Substitutions in a minibinder against an alpha-glycerophosphate oxidase C-terminal domain

The starting design is a 72-residue minibinder that lays its β-strands against helices and loops of its target, an alpha-glycerophosphate oxidase C-terminal domain-containing protein from Pseudomonadota. All structures and binding effects here are computed, and none has been tested by experiment.

Target sequence: MPGGDFPVDGYEREVERLGAKHAYLDAALARRLIRLYGTCAAELLGDAKKTEDLGRQFGAGLSEREVTWLREKEFAATADDVLWRRTKLGLRLDAKQADELAAWLAA

Starting design: GRLKAILYEDGEEIAELYVDYEYYDENSGDYSITGITENGQRFEVEDDILIISRDENALIFPVSEYEIFPEN

Structure prediction before any mutation:
């Protein structure tokens, strides 16, 4: 049962809805965004119409747009907050990618 | 070559990790795997949890299942 925030078929419906509005997302990313942010995923993506609108990519589908959302809306101040406390992307990023995220957050 | 584990939480893939060591206790049937993540952190999967060992603490995540297979 994904997350517990949705009725049984609500998760899949929201993933489909997000992907229809933001067709540039690959399926894995759309699923991850709905899983983590629920219906706020659409607000996070805002008016983005293509992958480039999401800004810098940090790896594993983590974009500048998502990191900015986490920093501004969920008060994630450090790479540790982003990669481990708010997501599990620390399991996927390598050390160089994690260091680049940390540097970006500190600038 | 190497052994790879794919970890899942409630049907969603959360990680692909290279396994350095498997442990199996024939008497209890206990099974665990350990290795190092791409970010250089030691992991252990034991029962239905993933443990990430860090300098000052450990992170613990649920794992609903995992698959292990050789990678060429």
């Amino acid at each position: 049962m994904p997350g517990g925030d949705f009725p049984v078929d609500g998760y899949e419906r929201e993933v489909e809805r997000l992907g229809a509005k933001h067709a540039y997302l690959d399926a894995a990313l759309a699923r991850r965004l709905i899983r983590l942010y629920g219906t706020c995923a659409a607000e996070l993506l805002g008016d983005a119409k293509k992958t480039e609108d999401l800004g810098r990519q940090f790896g594993a589908g983590l974009s500048e747009r998502e990191v900015t959302w986490l920093r501004e809306k969920e008060f994630a101040a450090t790479a540790d907050d982003v990669l481990w406390r708010r997501t599990k992307l620390g399991l996927r990023l390598d050390a160089k990618q994690a260091d680049e995220l940390a540097a970006w957050l500190a600038a | 070559g190497r052994l790879k584990a794919i970890l899942y939480e409630d049907g969603e893939e959360i990680a692909e990790l290279y396994v350095d060591y498997e442990y199996y206790d024939e008497n209890s049937g206990d099974y665990s795997i350990t290795g190092i993540t791409e970010n250089g952190q030691r992991f252990e999967v034991e029962d239905d949890i993933l443990i990430i060992s860090r300098d000052e603490n450990a992170l613990i995540f649920p794992v609903s299942e995992y698959e292990i297979f050789p990678e060429n």

Binder Ala15, Leu50 and Ile52 rest on target Leu91, while binder Gln41, Ile52, Leu59 and Phe61 cover target Trp84. Around this nonpolar patch, binder Glu9, Glu12, Glu13 and Arg54 form salt bridges with target Lys88, Arg31, Arg92 and Asp80, respectively. Each design is compared with its parent, the best design up to that point.

1. The first design has asparagine in place of Ala15, phenylalanine in place of Gln41 and arginine in place of Phe61. Ala15 on strand 2 touches target Leu91, Gln41 on strand 4 touches Trp84, and Phe61 on strand 6 lies against Trp84 and Lys88. The combination is predicted to be damaging, and no reliable binding mode emerges. Bringing polar and charged groups onto the nonpolar patch is a plausible cause.

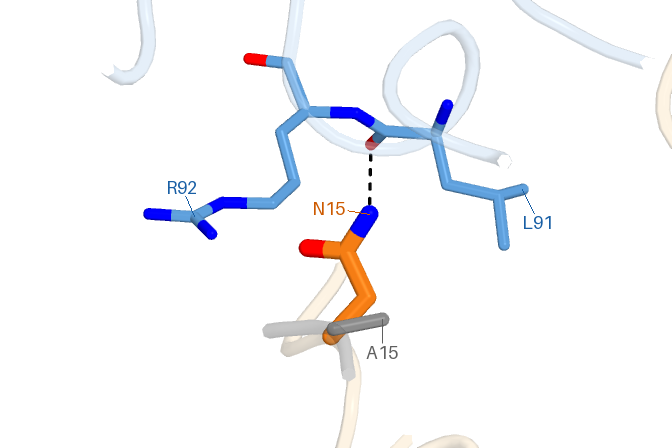
Asparagine in place of Ala15 near target Leu91 and Arg92, with the old side chain gray, the new one orange and target residues blue. Each close-up shows one of several predicted models, with close polar atoms joined by dashes; the discussion ignores those that don't recur across predictions.

2. Isoleucine goes in place of Leu17, which grazes target Leu91 from strand 2, and lysine in place of Glu46, which has no persistent target contact from strand 4. The pair is predicted to be strongly advantageous and becomes the parent. Neither position gains a contact, but the binder shifts. Its Leu7 meets target Leu91, Glu9 leans on Lys88 and Ala15 reaches Arg92, while Glu13 releases Arg92 and Glu38 leaves Asp94. Isoleucine's preference for β-strands may help, but the contacts do not reveal which substitution matters.

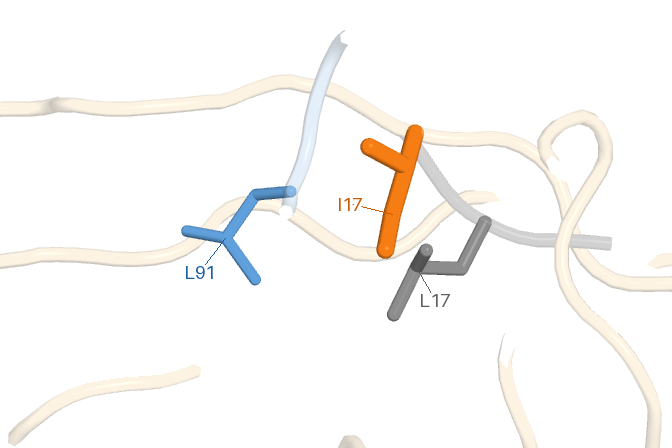
Isoleucine in place of Leu17, with target Leu91.

3. Next come leucine in place of Glu12, leucine in place of Ile17 and asparagine in place of Arg54. In the new parent, Glu12 on strand 2 pairs with target Arg31, hydrogen-bonds to Tyr11 and lies against Arg35. Ile17 skims target Leu91, and Arg54 on strand 5 touches Ala95. The effect is predicted to be severely damaging, with no dependable placement. Leucine can supply neither the salt bridge nor the hydrogen bond of Glu12, which may account for much of the loss.

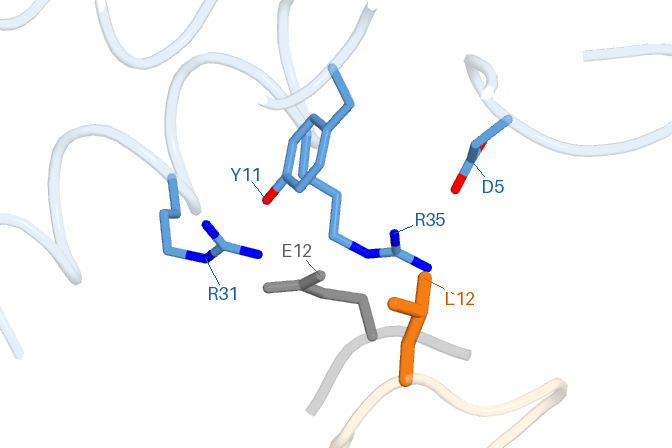
Leucine in place of Glu12, overlaid on the parent's pose, with target Tyr11, Arg31 and Arg35.

4. This design has leucine in place of Ile14, aspartate in place of Gln41 and lysine in place of Ile52. The isoleucines, on strands 2 and 5, both contact target Leu91. Gln41 rests on target Trp84 and hydrogen-bonds to the backbone of Gly90 and Leu93. Together the substitutions are predicted to be highly damaging, and the docking becomes uncertain. Burying new charges is probably costly, and aspartate lacks glutamine's hydrogen-bond donor.

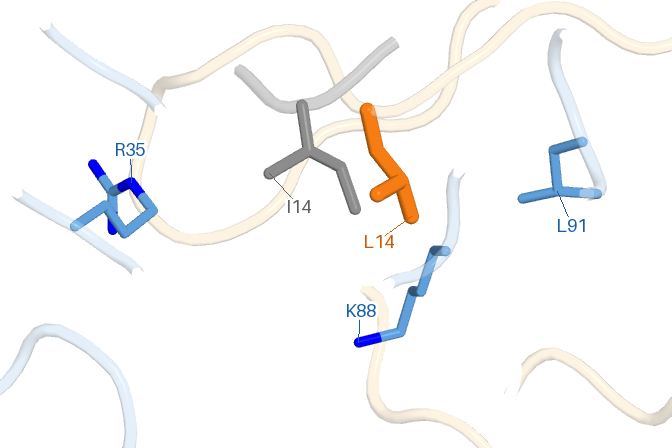
Leucine in place of Ile14, with target Arg35, Lys88 and Leu91.

5. Threonine is put in place of Ala15, valine in place of Ile52 and arginine in place of Leu59. All the original residues touch target Leu91, with Ala15 also meeting Arg92 and Leu59, on strand 6, spanning Trp84 and Lys88. This too is predicted to be very damaging, leaving no credible complex. The arginine is a likely culprit, since it brings positive charge onto a nonpolar surface beside target Lys88.

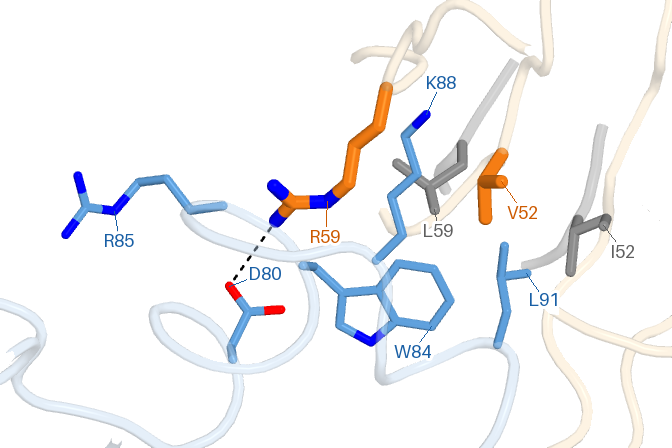
Arginine in place of Leu59 and valine in place of Ile52, with target Trp84, Lys88 and Leu91.

6. Valine in place of Leu3 and glutamate in place of Ser32 alter sites on strands 1 and 3 that make no lasting target contact. The result is predicted to be damaging. The new residues also stay clear of the target, yet binder Gln41 loses its hydrogen bond to the backbone of target Leu93. An indirect effect through the binder's fold is possible.

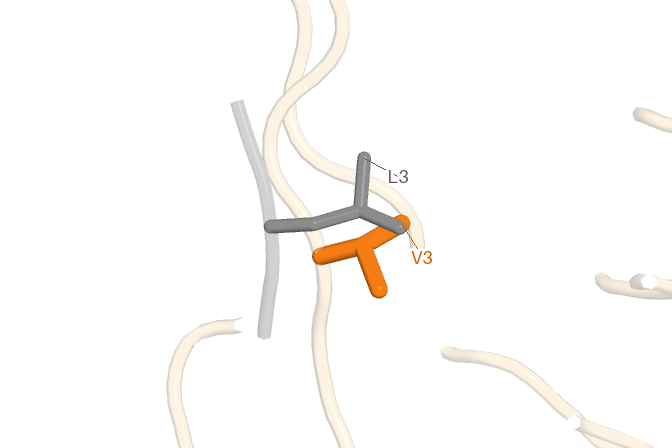
Valine in place of Leu3, with no target residue near enough to draw.

7. Here tyrosine stands in place of Asp10, a loop residue with no regular target partner, and valine in place of Glu12, the partner of target Tyr11, Arg31 and Arg35. The change is predicted to be severely damaging, and the binder finds no settled position. As in design 3, removing the carboxylate beside the target's arginines is a reasonable explanation.

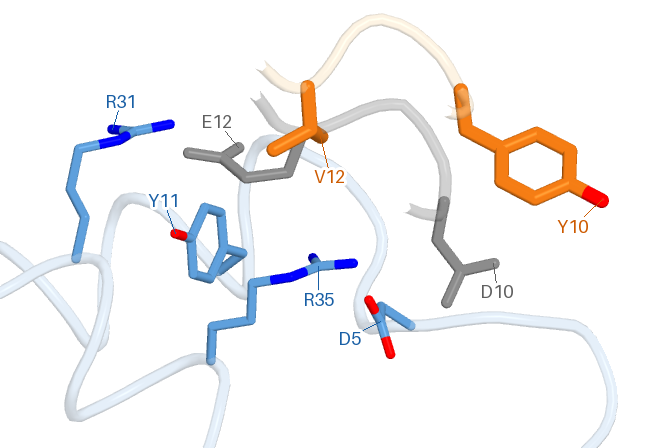
Valine in place of Glu12 and tyrosine in place of Asp10, overlaid on the parent's pose, with target Tyr11, Arg31 and Arg35.

8. Lysine in place of Glu12 reverses the charge facing target Arg31, and alanine in place of Phe61 removes a ring that now rests on target Leu91. These substitutions are predicted to be strongly damaging, with no trustworthy pose. Either charge repulsion or a gap in the nonpolar contact could be responsible.

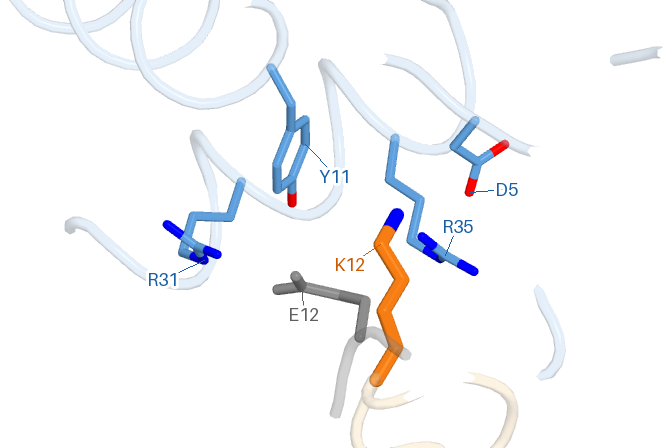
Lysine in place of Glu12, overlaid on the parent's pose, with target Tyr11, Arg31 and Arg35.

9. The substitutions are glutamate in place of Asp10, valine in place of Ile14 and methionine in place of Ile52. Asp10 has no stable contact, while both isoleucines press on target Leu91. Although each keeps its chemical class, the set is predicted to be highly damaging, and no convincing complex forms. The fit around target Leu91 may depend on shape as well as hydrophobicity.

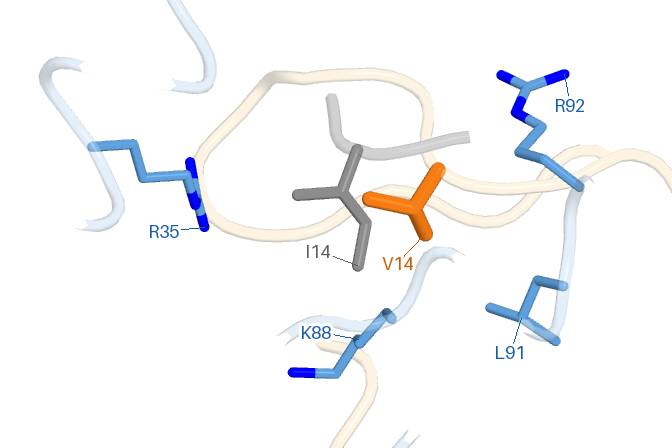
Valine in place of Ile14, with target Lys88, Leu91 and Arg92.

10. Serine goes in place of Asp10, proline in place of Arg54 and arginine in place of Glu56. Arg54 touches target Ala95, whereas the two acidic loop residues have no consistent contact. The design is predicted to be very damaging and cannot be placed reliably. Proline lacks a backbone NH and may disrupt strand 5.

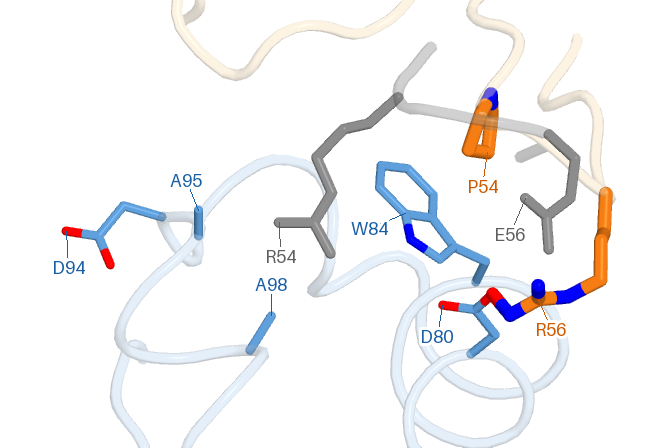
Proline in place of Arg54 and arginine in place of Glu56, with target Asp80, Trp84, Asp94 and Ala95.

11. Glutamine in place of Ala15 is combined with aspartate in place of Arg54 and lysine in place of Glu56. Ala15 sits against target Leu91 and Arg92, Arg54 meets Ala95, and Glu56 has no regular partner. Again the outcome is predicted to be severely damaging, with the binding mode unresolved. Like asparagine and threonine, glutamine may be too large or polar for position 15, and the new aspartate may be repelled by nearby target acids.

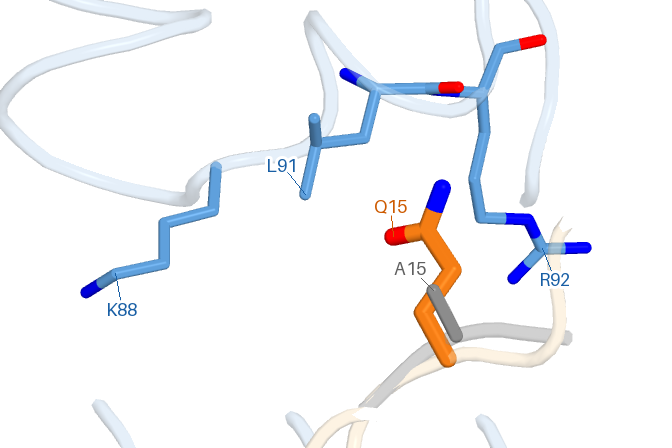
Glutamine in place of Ala15, with target Lys88, Leu91 and Arg92.

12. This design carries alanine in place of Ile14, histidine in place of Asn39 and tryptophan in place of Phe61. Ile14 and Phe61 contact target Leu91. Asn39, in a loop, hydrogen-bonds to that residue's backbone and lies along target Arg92, Leu93 and Asp94. The combination is predicted to be strongly damaging, without a well-defined pose. Shrinking one neighbor of target Leu91 while enlarging another probably spoils the fit.

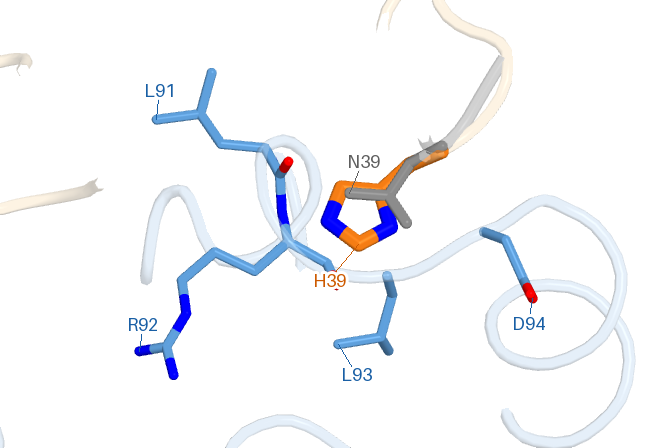
Histidine in place of Asn39, overlaid on the parent's pose, with target Leu91, Arg92, Leu93 and Asp94.

13. Tryptophan in place of Phe61, against target Leu91, returns with isoleucine in place of Val19 and leucine in place of Asn39. Val19 on strand 2 has no steady partner, while Asn39 follows the target from Leu91 to Asp94. The effect is predicted to be highly damaging, and the placement is again unreliable. The bulky tryptophan shared with design 12 is a suspect, though it is never tested alone.

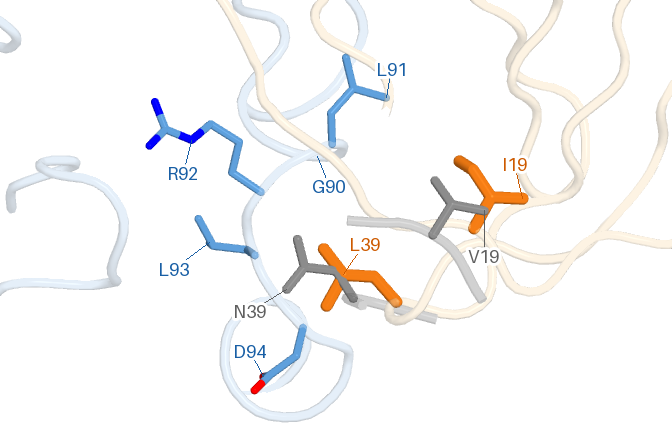
Leucine in place of Asn39 and isoleucine in place of Val19, with target Gly90 through Asp94.

14. Leucine is put in place of Ile17, at the fringe of target Leu91, and aspartate in place of Leu59, which covers target Trp84, Lys88 and Leu91. This pair is predicted to be severely damaging, yielding no credible docking. The starting design docks with Leu17, so aspartate is the likelier cause. Together with design 5, this suggests that position 59 suits neither sign of charge.

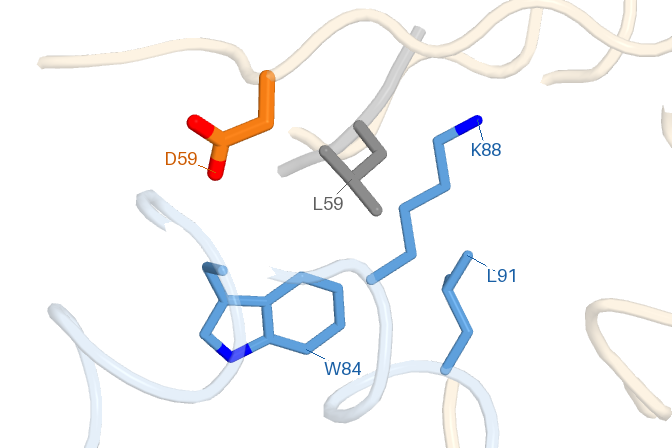
Aspartate in place of Leu59, with target Trp84, Lys88 and Leu91.

15. Now alanine stands in place of Leu7, aspartate in place of Glu9 and phenylalanine in place of Asn39. On strand 1, Leu7 touches target Leu91 and Glu9 pairs with Arg35 and Lys88. Asn39 hydrogen-bonds to the backbone of target Leu91. The set is predicted to be advantageous and becomes the parent. Ala7 loses contact, but Asp9 keeps its salt bridges, Phe39 lies along target Leu91 through Asp94, and binder Arg54 gains a hydrogen bond to the backbone of target Leu93. The ring's broad face may more than repay the hydrogen bond that Asn39 provided, although its contribution is not isolated.

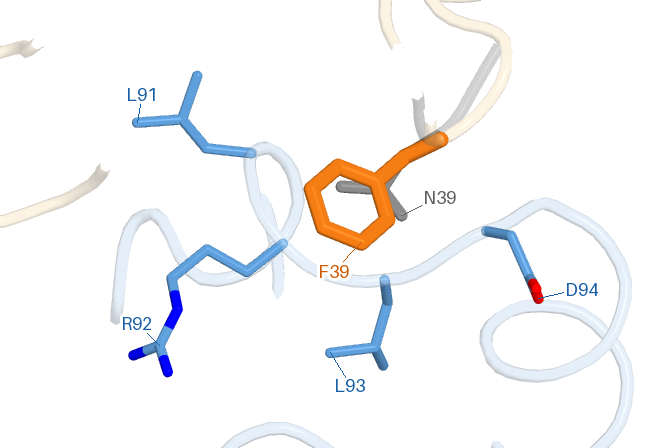
Phenylalanine in place of Asn39, with target Leu91, Arg92, Leu93 and Asp94.

16. Glutamate in place of Asp9 comes with tyrosine in place of Phe39 and asparagine in place of Gln41. Asp9 pairs with target Arg35 and Lys88, Phe39 covers Leu91 through Asp94, and Gln41 touches Trp84 while bonding to the backbone of Gly90 and Leu93. These changes are predicted to be advantageous and are carried forward. Glu9 pairs with and rests on target Lys88, giving up Arg35. Tyr39 covers target Leu91 through Leu93, and Asn41 keeps Trp84 and the bond to Gly90. Several contacts disappear, so the contacts alone do not explain the gain.

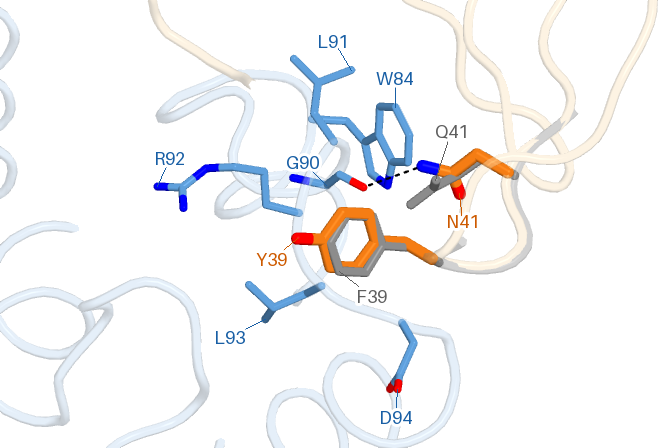
Tyrosine in place of Phe39 and asparagine in place of Gln41, with target Trp84 and Gly90 through Asp94.

17. Valine goes in place of Arg54, which now rests on target Trp84 and hydrogen-bonds to the backbone of Leu93, and leucine in place of Phe61, which contacts target Leu91. The pair is predicted to be strongly damaging, with no dependable complex. Valine has neither arginine's reach nor its donors, and leucine may fill the ring's space poorly.

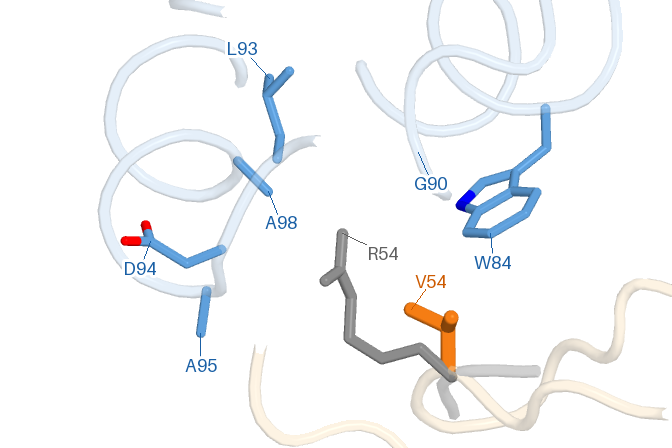
Valine in place of Arg54, with target Trp84, Gly90, Leu93 and Ala95.

Design 16 is the best overall, predicted to be a large improvement on the start, with a confidently modelled interface. It differs from the start by Ala7, Ile17, Tyr39, Asn41 and Lys46.

Final design: GRLKAIAYEDGEEIAEIYVDYEYYDENSGDYSITGITEYGNRFEVKDDILIISRDENALIFPVSEYEIFPEN

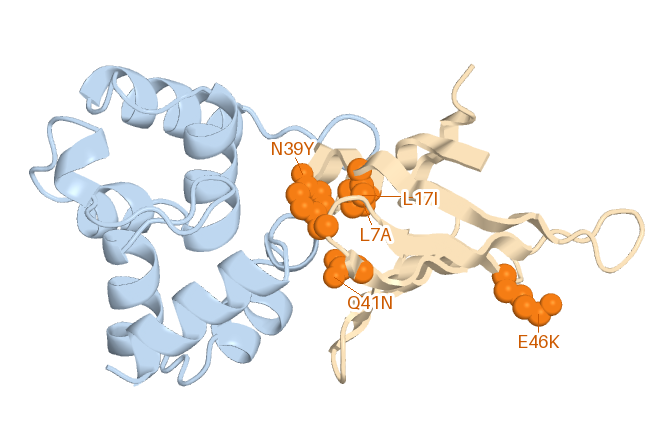
The final complex, with the target pale blue, the binder pale orange and side chains that differ from the start as orange spheres.

The predictions favor a close nonpolar fit around target Leu91, supplied by binder Ile14, a small Ala15, Ile17, Ile52, Leu59 and Phe61, with Leu59 also covering target Trp84. They favor phenylalanine or tyrosine at binder position 39, along target Leu91 to Leu93, and acids at positions 9 and 12, facing target Lys88 and Arg31. An amide at binder position 41 and arginine at 54 rest on target Trp84 while hydrogen-bonding to the backbone of Gly90 and Leu93, respectively. In the final model, binder Asn57 adds hydrogen bonds to target Asp80 and Arg85. The models argue against putting charge on the nonpolar patch, enlarging Ala15, reshaping Ile14, Ile52 or Phe61, and replacing Glu12 or Arg54. Because the substitutions always come in groups, these preferences are inferred from combinations.